# Shaping a minibinder against a Bacillus lactamase

The target is a lactamase from Bacillus atrophaeus, or possibly one domain of it. The site is a largely hydrophobic stretch of strands, bordered by loops carrying polar and charged side chains.

Target sequence: MTAKLAKEYGYPSPNPTLDVKPVMKVGNTVIEAFYPGEGHSSDNITVWLPQYNLLFGGCFIKSLDAKDLGNLSDANVEQWDESVKKVIEKYPDVKTVVPGHGNWGDESLIFHTIDLIKQHTHKKS

Starting binder, 90 residues: MDAALKILIQFLQKVWDFMDDGEPDPGKPPSTDDPTRIMKDFKDEVLEDADGSGAPEEDKEEIKEIFKDLQRVVEAIFLLIYAFRRARRQ

The predicted pose of the binder on its target:
Amino acid sequence: MTAKLAKEYGYPSPNPTLDVKPVMKVGNTVIEAFYPGEGHSSDNITVWLPQYNLLFGGCFIKSLDAKDLGNLSDANVEQWDESVKKVIEKYPDVKTVVPGHGNWGDESLIFHTIDLIKQHTHKKS
Amino acid sequence: MDAALKILIQFLQKVWDFMDDGEPDPGKPPSTDDPTRIMKDFKDEVLEDADGSGAPEEDKEEIKEIFKDLQRVVEAIFLLIYAFRRARRQ
């Protein structure tokens, strides 16, 4: 998969050394990756599309439908809410937030994710 | 919300469902598909729905143009995600 995409976009073949820029441009669309810190996994990445004020969070951001944090086997629950707050700080203009699963929405998904993290840590007290 | 943005969001989530190894889908077998096939299947699904609803050919051609542009964007997004995650693991 990754090698195939790398060839299509002119990136090196599956070479362990990658010259990765955090920002790409495809046509008129700017794409920005951001590592906010650990959360759902130690390496979760968000993607920002400034033309749409859109944040794609994958499993790092939970939909309003989500009642819990999901699979935590790779998670750092202790740092996840701090990491989410860095996303708010970096992208205060966000209008559209897309989780990995479930209904997308606005910035309320970001705060809902923080609430789910607090609920989880409260239960473990 | 315009049609291109809605299609982009659906693409992002469908490709993420394929690539999300961190949240297993118990009803889905391990996938041998790649993102190109996932995106093609989604495009075909949208065109089939439009055809079933009686959409004129010009609407279906507009849909094809939207998918052409957004497929490249979504592929770049997931390439960037993979590259960043891999670089951090080194």
């Amino acid at each position: 998969m990754t090698a195939k995409l790398a060839k299509e976009y002119g990136y090196p073949s599956p070479n362990p050394t990658l010259d990765v820029k955090p920002v790409m441009k495809v046509g008129n669309t700017v794409i920005e990756a951001f590592y906010p810190g650990e959360g759902h996994s130690s390496d979760n990445i968000t993607v920002w599309l400034p033309q749409y004020n859109l944040l794609f969070g994958g499993c790092f951001i939970k939909s309003l439908d989500a009642k819990d944090l999901g699979n935590l086997s790779d998670a750092n629950v202790e740092q996840w809410d701090e990491s989410v707050k860095k996303v708010i700080e970096k992208y205060p203009d966000v209008k559209t937030v897309v989780p990995g699963h479930g209904n997308w929405g606005d910035e309320s998904l970001i705060f809902h994710t923080i609430d789910l993290i607090k609920q989880h840590t409260h239960k473990k007290s | 919300m315009d049609a291109a943005l809605k299609i982009l969001i659906q693409f992002l989530q469908k490709v993420w469902d394929f690539m999300d190894d961190g949240e297993p889908d118990p009803g889905k077998p391990p996938s041998t598909d790649d993102p190109t096939r996932i995106m093609k299947d989604f495009k075909d699904e949208v065109l089939e729905d439009a055809d079933g609803s009686g959409a004129p050919e010009e609407d279906k051609e507009e849909i094809k143009e939207i998918f052409k542009d957004l497929q490249r964007v979504v592929e770049a997004i997931f390439l960037l995600i993979y590259a960043f995650r891999r670089a951090r693991r080194q």

All structures and binding effects here come from computational prediction, not laboratory measurement. Each design is compared with the template, the best design so far, and changes always refer to the binder.

## Design 1

Q: What do E23F in a loop and I77L and L79I in helix 3 do together?

A: They are predicted to diminish binding. In the template, Ile77 rests on target Ile31, Val47 and Leu49, Leu79 meets target Leu5, Ala6, Tyr9 and Tyr11, and Glu23 has no steady partner. The variant cannot be placed reliably, so its contacts offer no explanation.

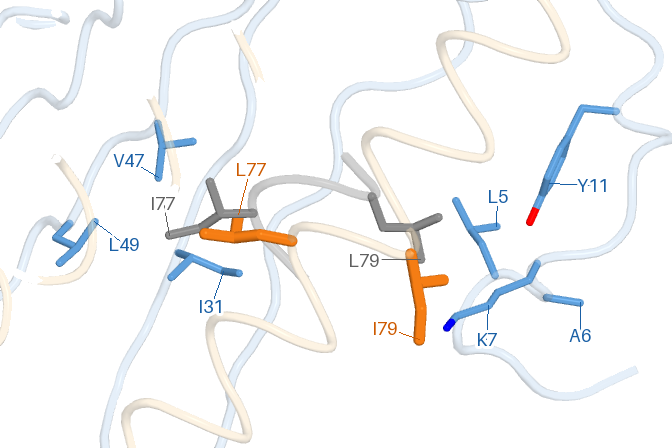
L79I and I77L near target Leu5, Tyr11, Ile31 and Val47, with old side chains gray, new ones orange and target residues blue. Only one of the repeated predictions is pictured each time, with dashes for its possible hydrogen bonds; only those that persist from model to model count as bonds in the text.

## Design 2

Q: How does D17Q in helix 1 fare?

A: Predicted binding is about the same. Asp17 hydrogen-bonds to target His101, whereas Gln17 lies against that ring and bonds to the target's Gly100 backbone. Binder Asp20 also loses its bond to His101. Gains and losses may cancel, and the template stays.

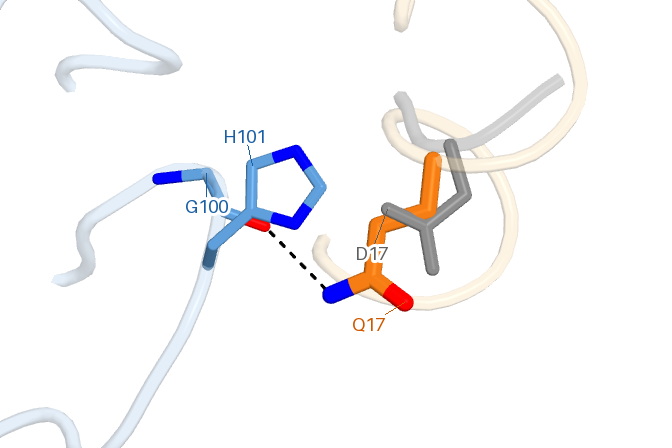
D17Q beside target Gly100 and His101.

## Design 3

Q: What follows from E75P in helix 3?

A: Predicted binding is weaker. Glu75 touches target Leu5 and hydrogen-bonds to target Tyr9. Proline lacks a backbone NH and may distort the helix here, though the variant's placement is too uncertain to tell.

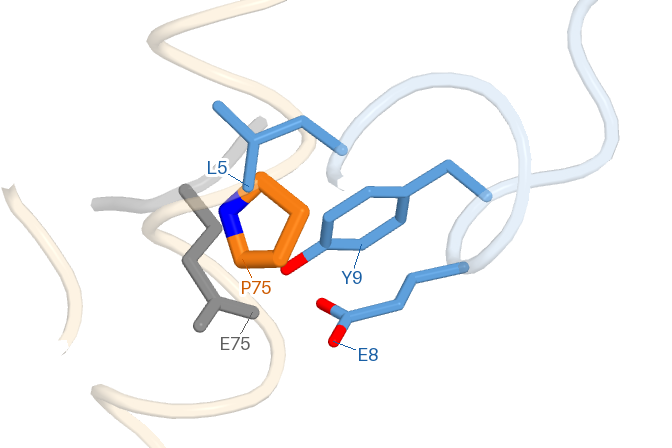
E75P near target Leu5, Glu8 and Tyr9, with the variant laid onto the earlier pose.

## Design 4

Q: What about the N-terminal M1W, with R72K and I81L in helix 3?

A: The trio is predicted to diminish binding greatly. Originally, Met1 lies on target Trp104, Arg72 grazes target Tyr9 and Val26, and Ile81 sits on target Val47 and Phe56. No dependable pose emerges, and no single change can be blamed.

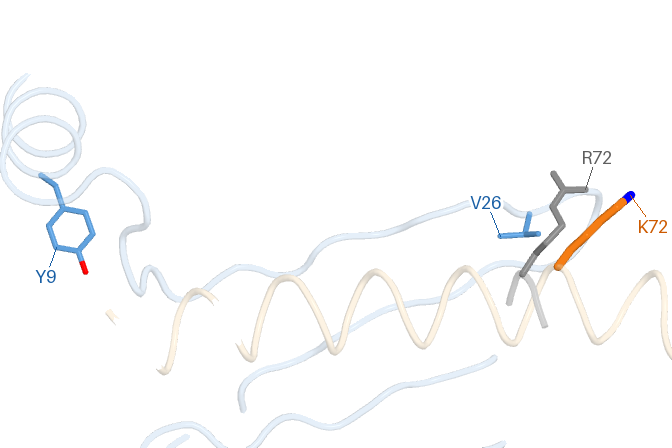
R72K near target Tyr9 and Val26.

## Design 5

Q: What does R72P do in helix 3?

A: It is predicted to boost binding, and this design becomes the template. Where arginine only brushed the surface, Pro72 settles against target Val26. A compact, nonpolar ring plausibly suits valine better than a long, charged chain. The gain comes despite losses elsewhere, including binder Glu75's hydrogen bond to target Tyr9.

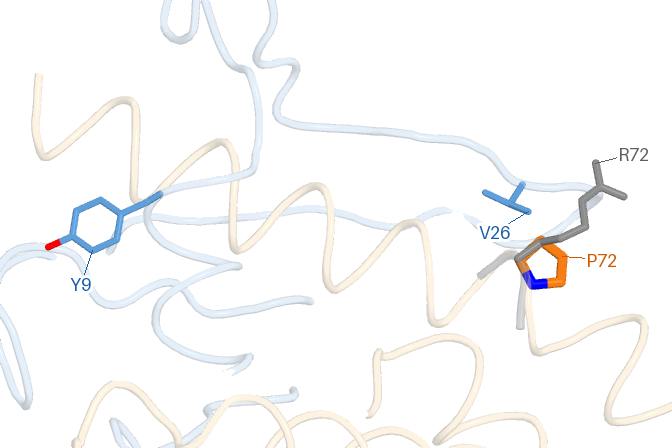
R72P beside target Tyr9 and Val26.

## Design 6

Q: How does F84M, farther along helix 3, compare?

A: Predicted binding is stronger, so F84M is carried forward. Met84 keeps phenylalanine's contacts with target Pro22, Ala33 and Ile45 but gives up Val20. Binder Ile81 now reaches target Ile45, while Leu80 leaves target Ile31. The slimmer, flexible methionine may let the helix seat more comfortably.

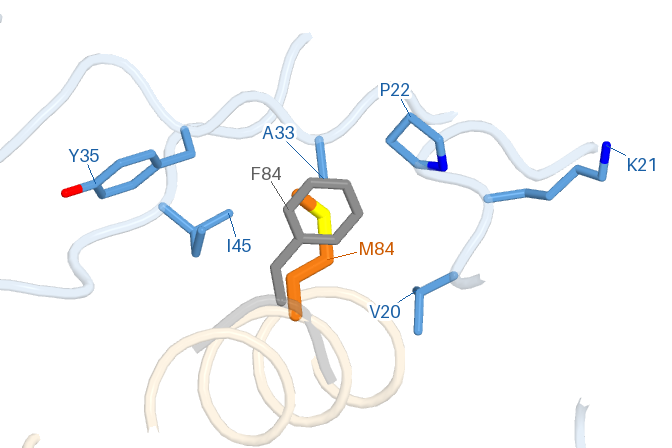
F84M among target Val20, Pro22, Ala33 and Ile45.

## Design 7

Q: What happens with the loop change D20S plus V73E and F78V in helix 3?

A: Predicted binding is far weaker. The pose shifts, Ser20 lacks aspartate's hydrogen bond to target His101, and Val78 no longer reaches target Phe56. Glu73 bonds to target Thr29 but abandons valine's contacts with target Val26 and Ile31. Lost hydrophobic packing is a likely cause, though the changes cannot be separated.

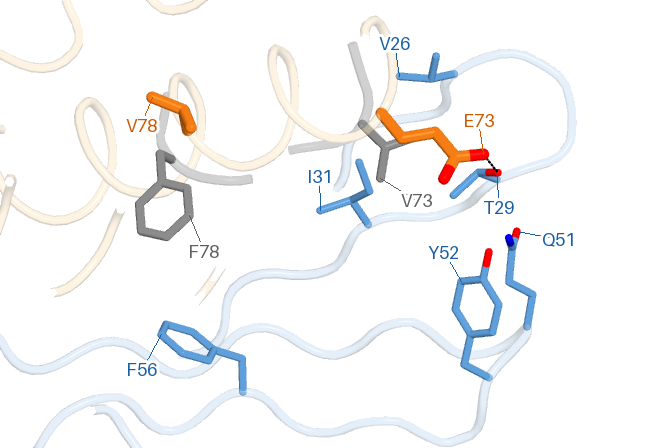
V73E and F78V with target Val26, Thr29, Ile31 and Phe56.

## Design 8

Q: How do I9A in helix 1, A55F in a loop and V73I in helix 3 combine?

A: Together they are predicted to diminish binding. Ala9 still touches target Val98 and Trp104, presumably with less surface than isoleucine offers. Position 55 has no lasting contact either way, and Ile73 keeps target Val26 and Thr29 but loses Ile31. Which change matters is unresolved.

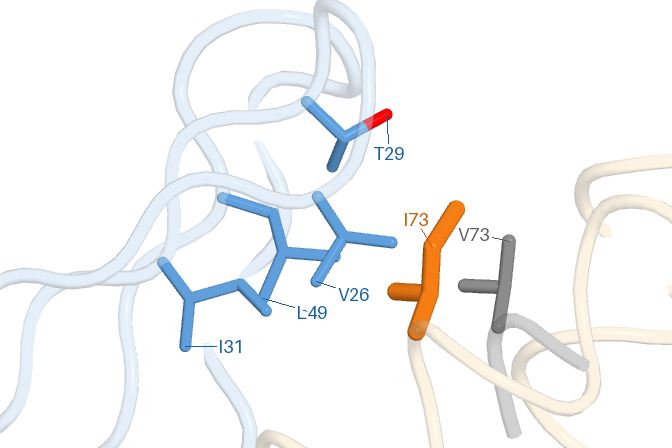
V73I near target Val26, Thr29, Ile31 and Leu49.

## Design 9

Q: What is the effect of W16Y in helix 1?

A: Predicted binding hardly moves, and Trp16 stays. Tyrosine covers the same target residues, Phe56, Gly58, Cys59 and Gly100, and adds a hydrogen bond to the Cys59 backbone. Either flat ring seems to suit the surface that the glycines leave open.

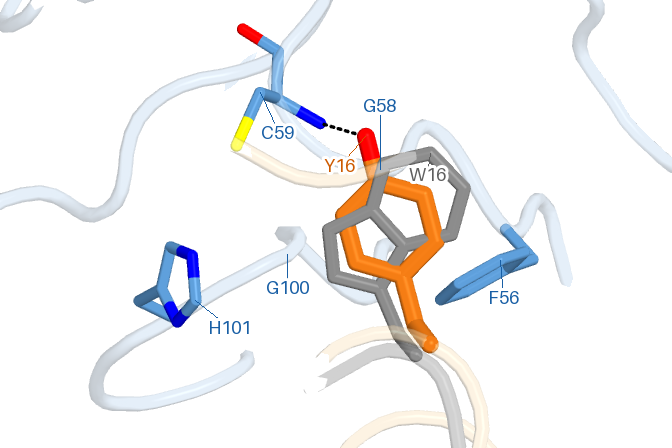
W16Y against target Phe56, Gly58, Cys59 and Gly100.

## Design 10

Q: What results from A4E, I38V and V73I, in helices 1, 2 and 3 respectively?

A: The set is predicted to boost binding, and all three enter the template. Unlike alanine, Glu4 reaches target Tyr52, packing against it and forming a hydrogen bond. Position 38 stays off the interface, and Ile73 again keeps target Val26 and Thr29 while losing Ile31. The tyrosine contact is a plausible source of the gain, but A4E is never tested alone.

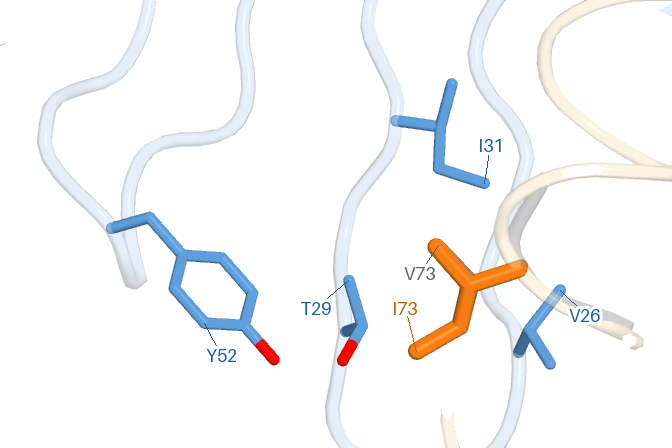
V73I near target Val26, Thr29, Ile31 and Tyr52.

## Design 11

Q: How does W16Y fare on this template?

A: Once more, predicted binding is essentially unchanged. Tyr16 retains tryptophan's partners and bonds to the target's Cys59 backbone, perhaps making up for its smaller ring. The template keeps Trp16.

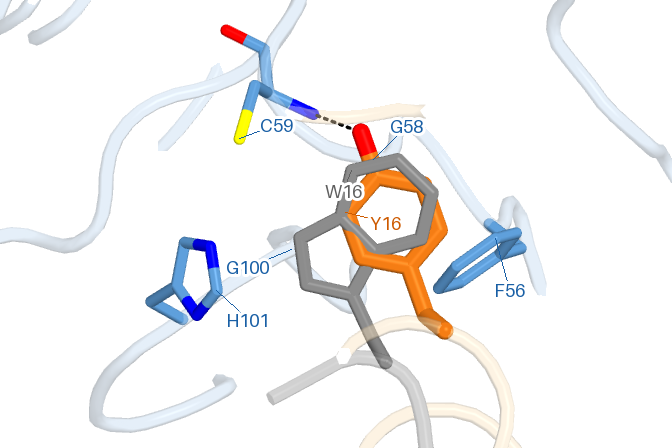
W16Y beside target Phe56, Cys59, Gly100 and His101.

## Design 12

Q: What does L70E in helix 3 do?

A: This change is predicted to diminish binding. Leu70 only skims target Tyr52, and Glu70 finds no stable partner. However, binder Glu4 loses its hold on Tyr52, and Ile9 trades target Thr96 for Leu54. Leucine may help position helix 1, a job a charged side chain would do poorly.

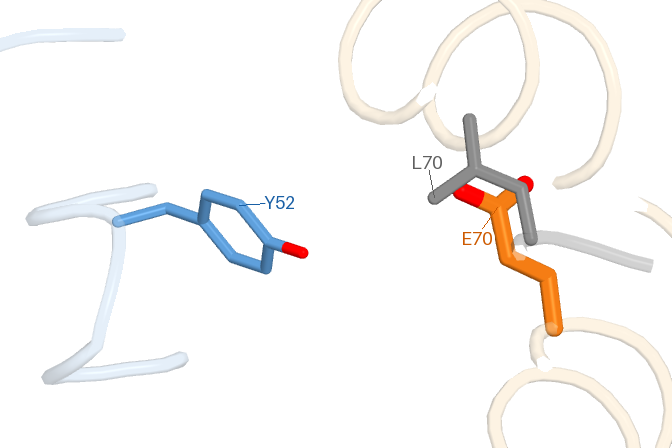
L70E near target Tyr52.

## Design 13

Q: And the loop change P29F?

A: Predicted binding stays level, so it is not kept. Neither residue touches the target consistently, which probably leaves the aromatic ring nothing to contribute.

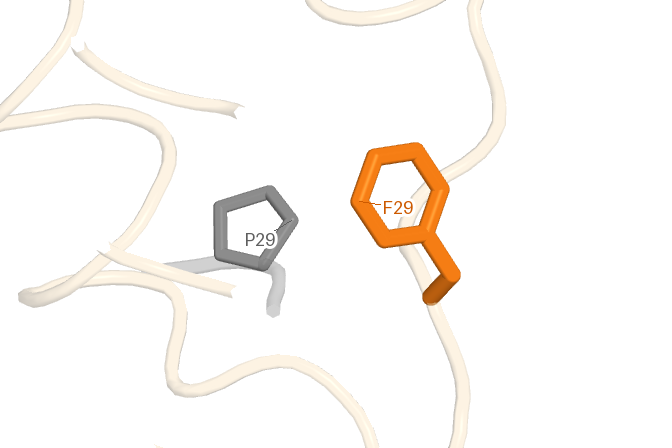
P29F with the old binder laid onto the new pose, and no target residue close enough to draw.

## Design 14

Q: How does L80M in helix 3 compare?

A: Predicted binding is much the same, and Leu80 remains. Methionine keeps target Pro22, Met24 and Ala33 and adds Val23 and Ile31, while binder Ala76 loses target Met24. Either nonpolar chain seems adequate, and extra contacts need not bring a gain.

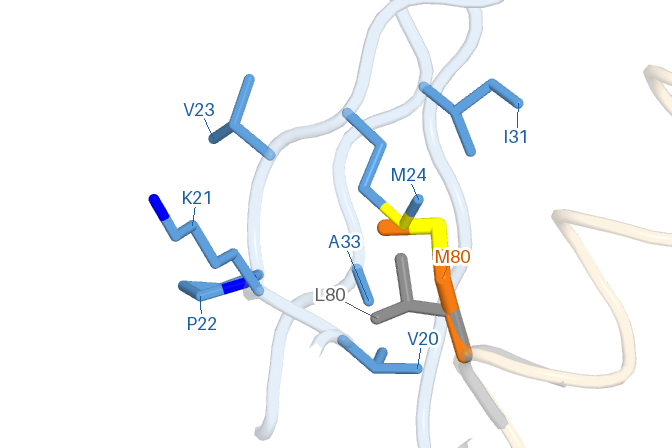
L80M among target Pro22, Val23, Met24, Ile31 and Ala33, with the old binder laid onto the new pose.

## Design 15

Q: What comes of I73W in helix 3?

A: It is predicted to diminish binding sharply. Trp73 keeps target Val26 and Thr29 and extends to Tyr52. Meanwhile, binder Glu4 stops packing against that tyrosine and Pro72 loses target Val26. The bulky ring appears to crowd out its neighbors' contacts.

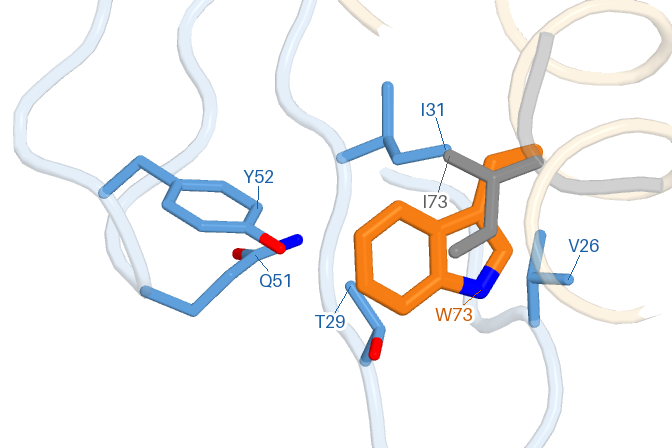
I73W near target Val26, Thr29 and Tyr52.

## Design 16

Q: What happens when W16Y and P29F are joined by L80R?

A: Predicted binding becomes much weaker. Arg80 bonds to the target's Lys21 backbone but loses leucine's contact with target Pro22. Tyr16 retains only target Phe56 and Gly58, Phe29 remains unengaged, and binder Glu4 lets go of target Tyr52. Since W16Y and P29F are each neutral alone, suspicion falls on arginine's charge in a hydrophobic patch, though a combined effect is possible.

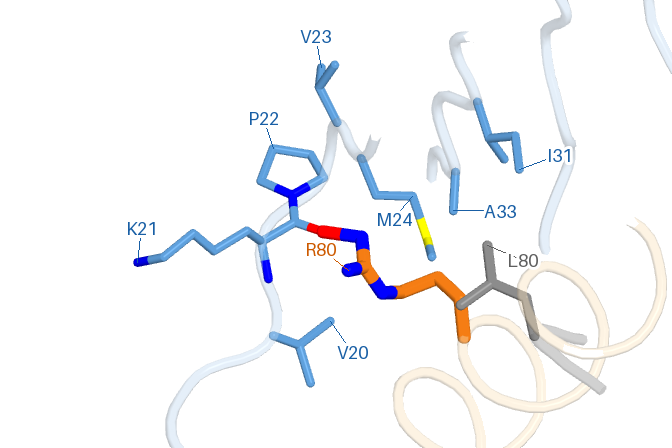
L80R among target Val20, Lys21, Pro22, Met24 and Ala33.

## Design 17

Q: What does A76S do in helix 3?

A: It leaves predicted binding about where it was, and the template stands. Both side chains touch target Met24, suggesting that either small residue fits.

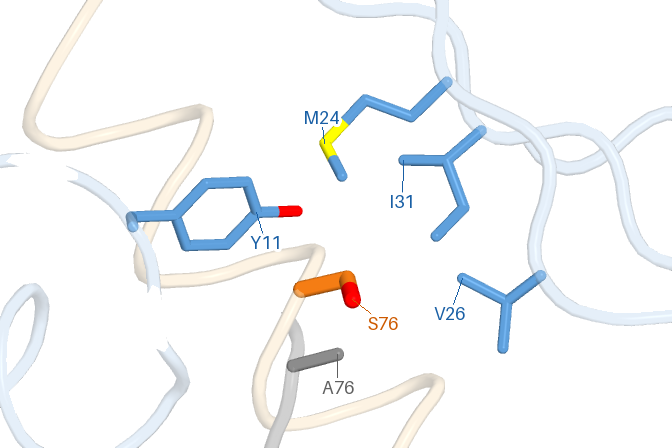
A76S near target Tyr11, Met24, Val26 and Ile31.

## What this target wants

The best design is Design 10, carrying A4E, I38V, R72P, V73I and F84M. Its predicted binding is far stronger than the starting binder's, and its interface is modelled with confidence.

Final sequence: MDAELKILIQFLQKVWDFMDDGEPDPGKPPSTDDPTRVMKDFKDEVLEDADGSGAPEEDKEEIKEIFKDLQPIVEAIFLLIYAMRRARRQ

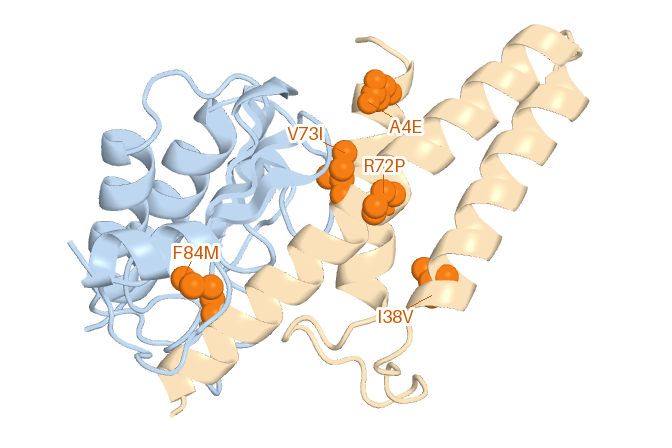
The final complex, with the target pale blue, the binder pale orange and side chains that differ from the start as orange spheres.

The predictions favor a nonpolar face on binder helix 3. It has compact Pro72 against target Val26, valine or isoleucine at 73, a small residue at 76, leucine or methionine at 80, and methionine over phenylalanine at 84. Binder Ile77, Phe78 and Ile81 cover the strands around target Val47 and Phe56, and are replaced only in combinations that fare worse.

On helix 1, the predictions accept tryptophan or tyrosine at 16, with Ile9 and Leu12 supplying further hydrophobic packing. Polar contacts ring this core: Glu4 bonds to target Tyr52, Gln13 to the target backbone at Pro99 and Gly102, and loop residue Asp21 to target His101. Binder Glu23 forms a salt bridge with target Lys62, as do Arg85 and Arg89 with target Asp43.

The predictions disfavor tryptophan at 73, proline at 75 and glutamate at 70. Less certainly, they argue against charge at 73 or 80 and against shrinking residues 9 or 78. A new hydrogen bond seems a poor trade for this target's hydrophobic contacts.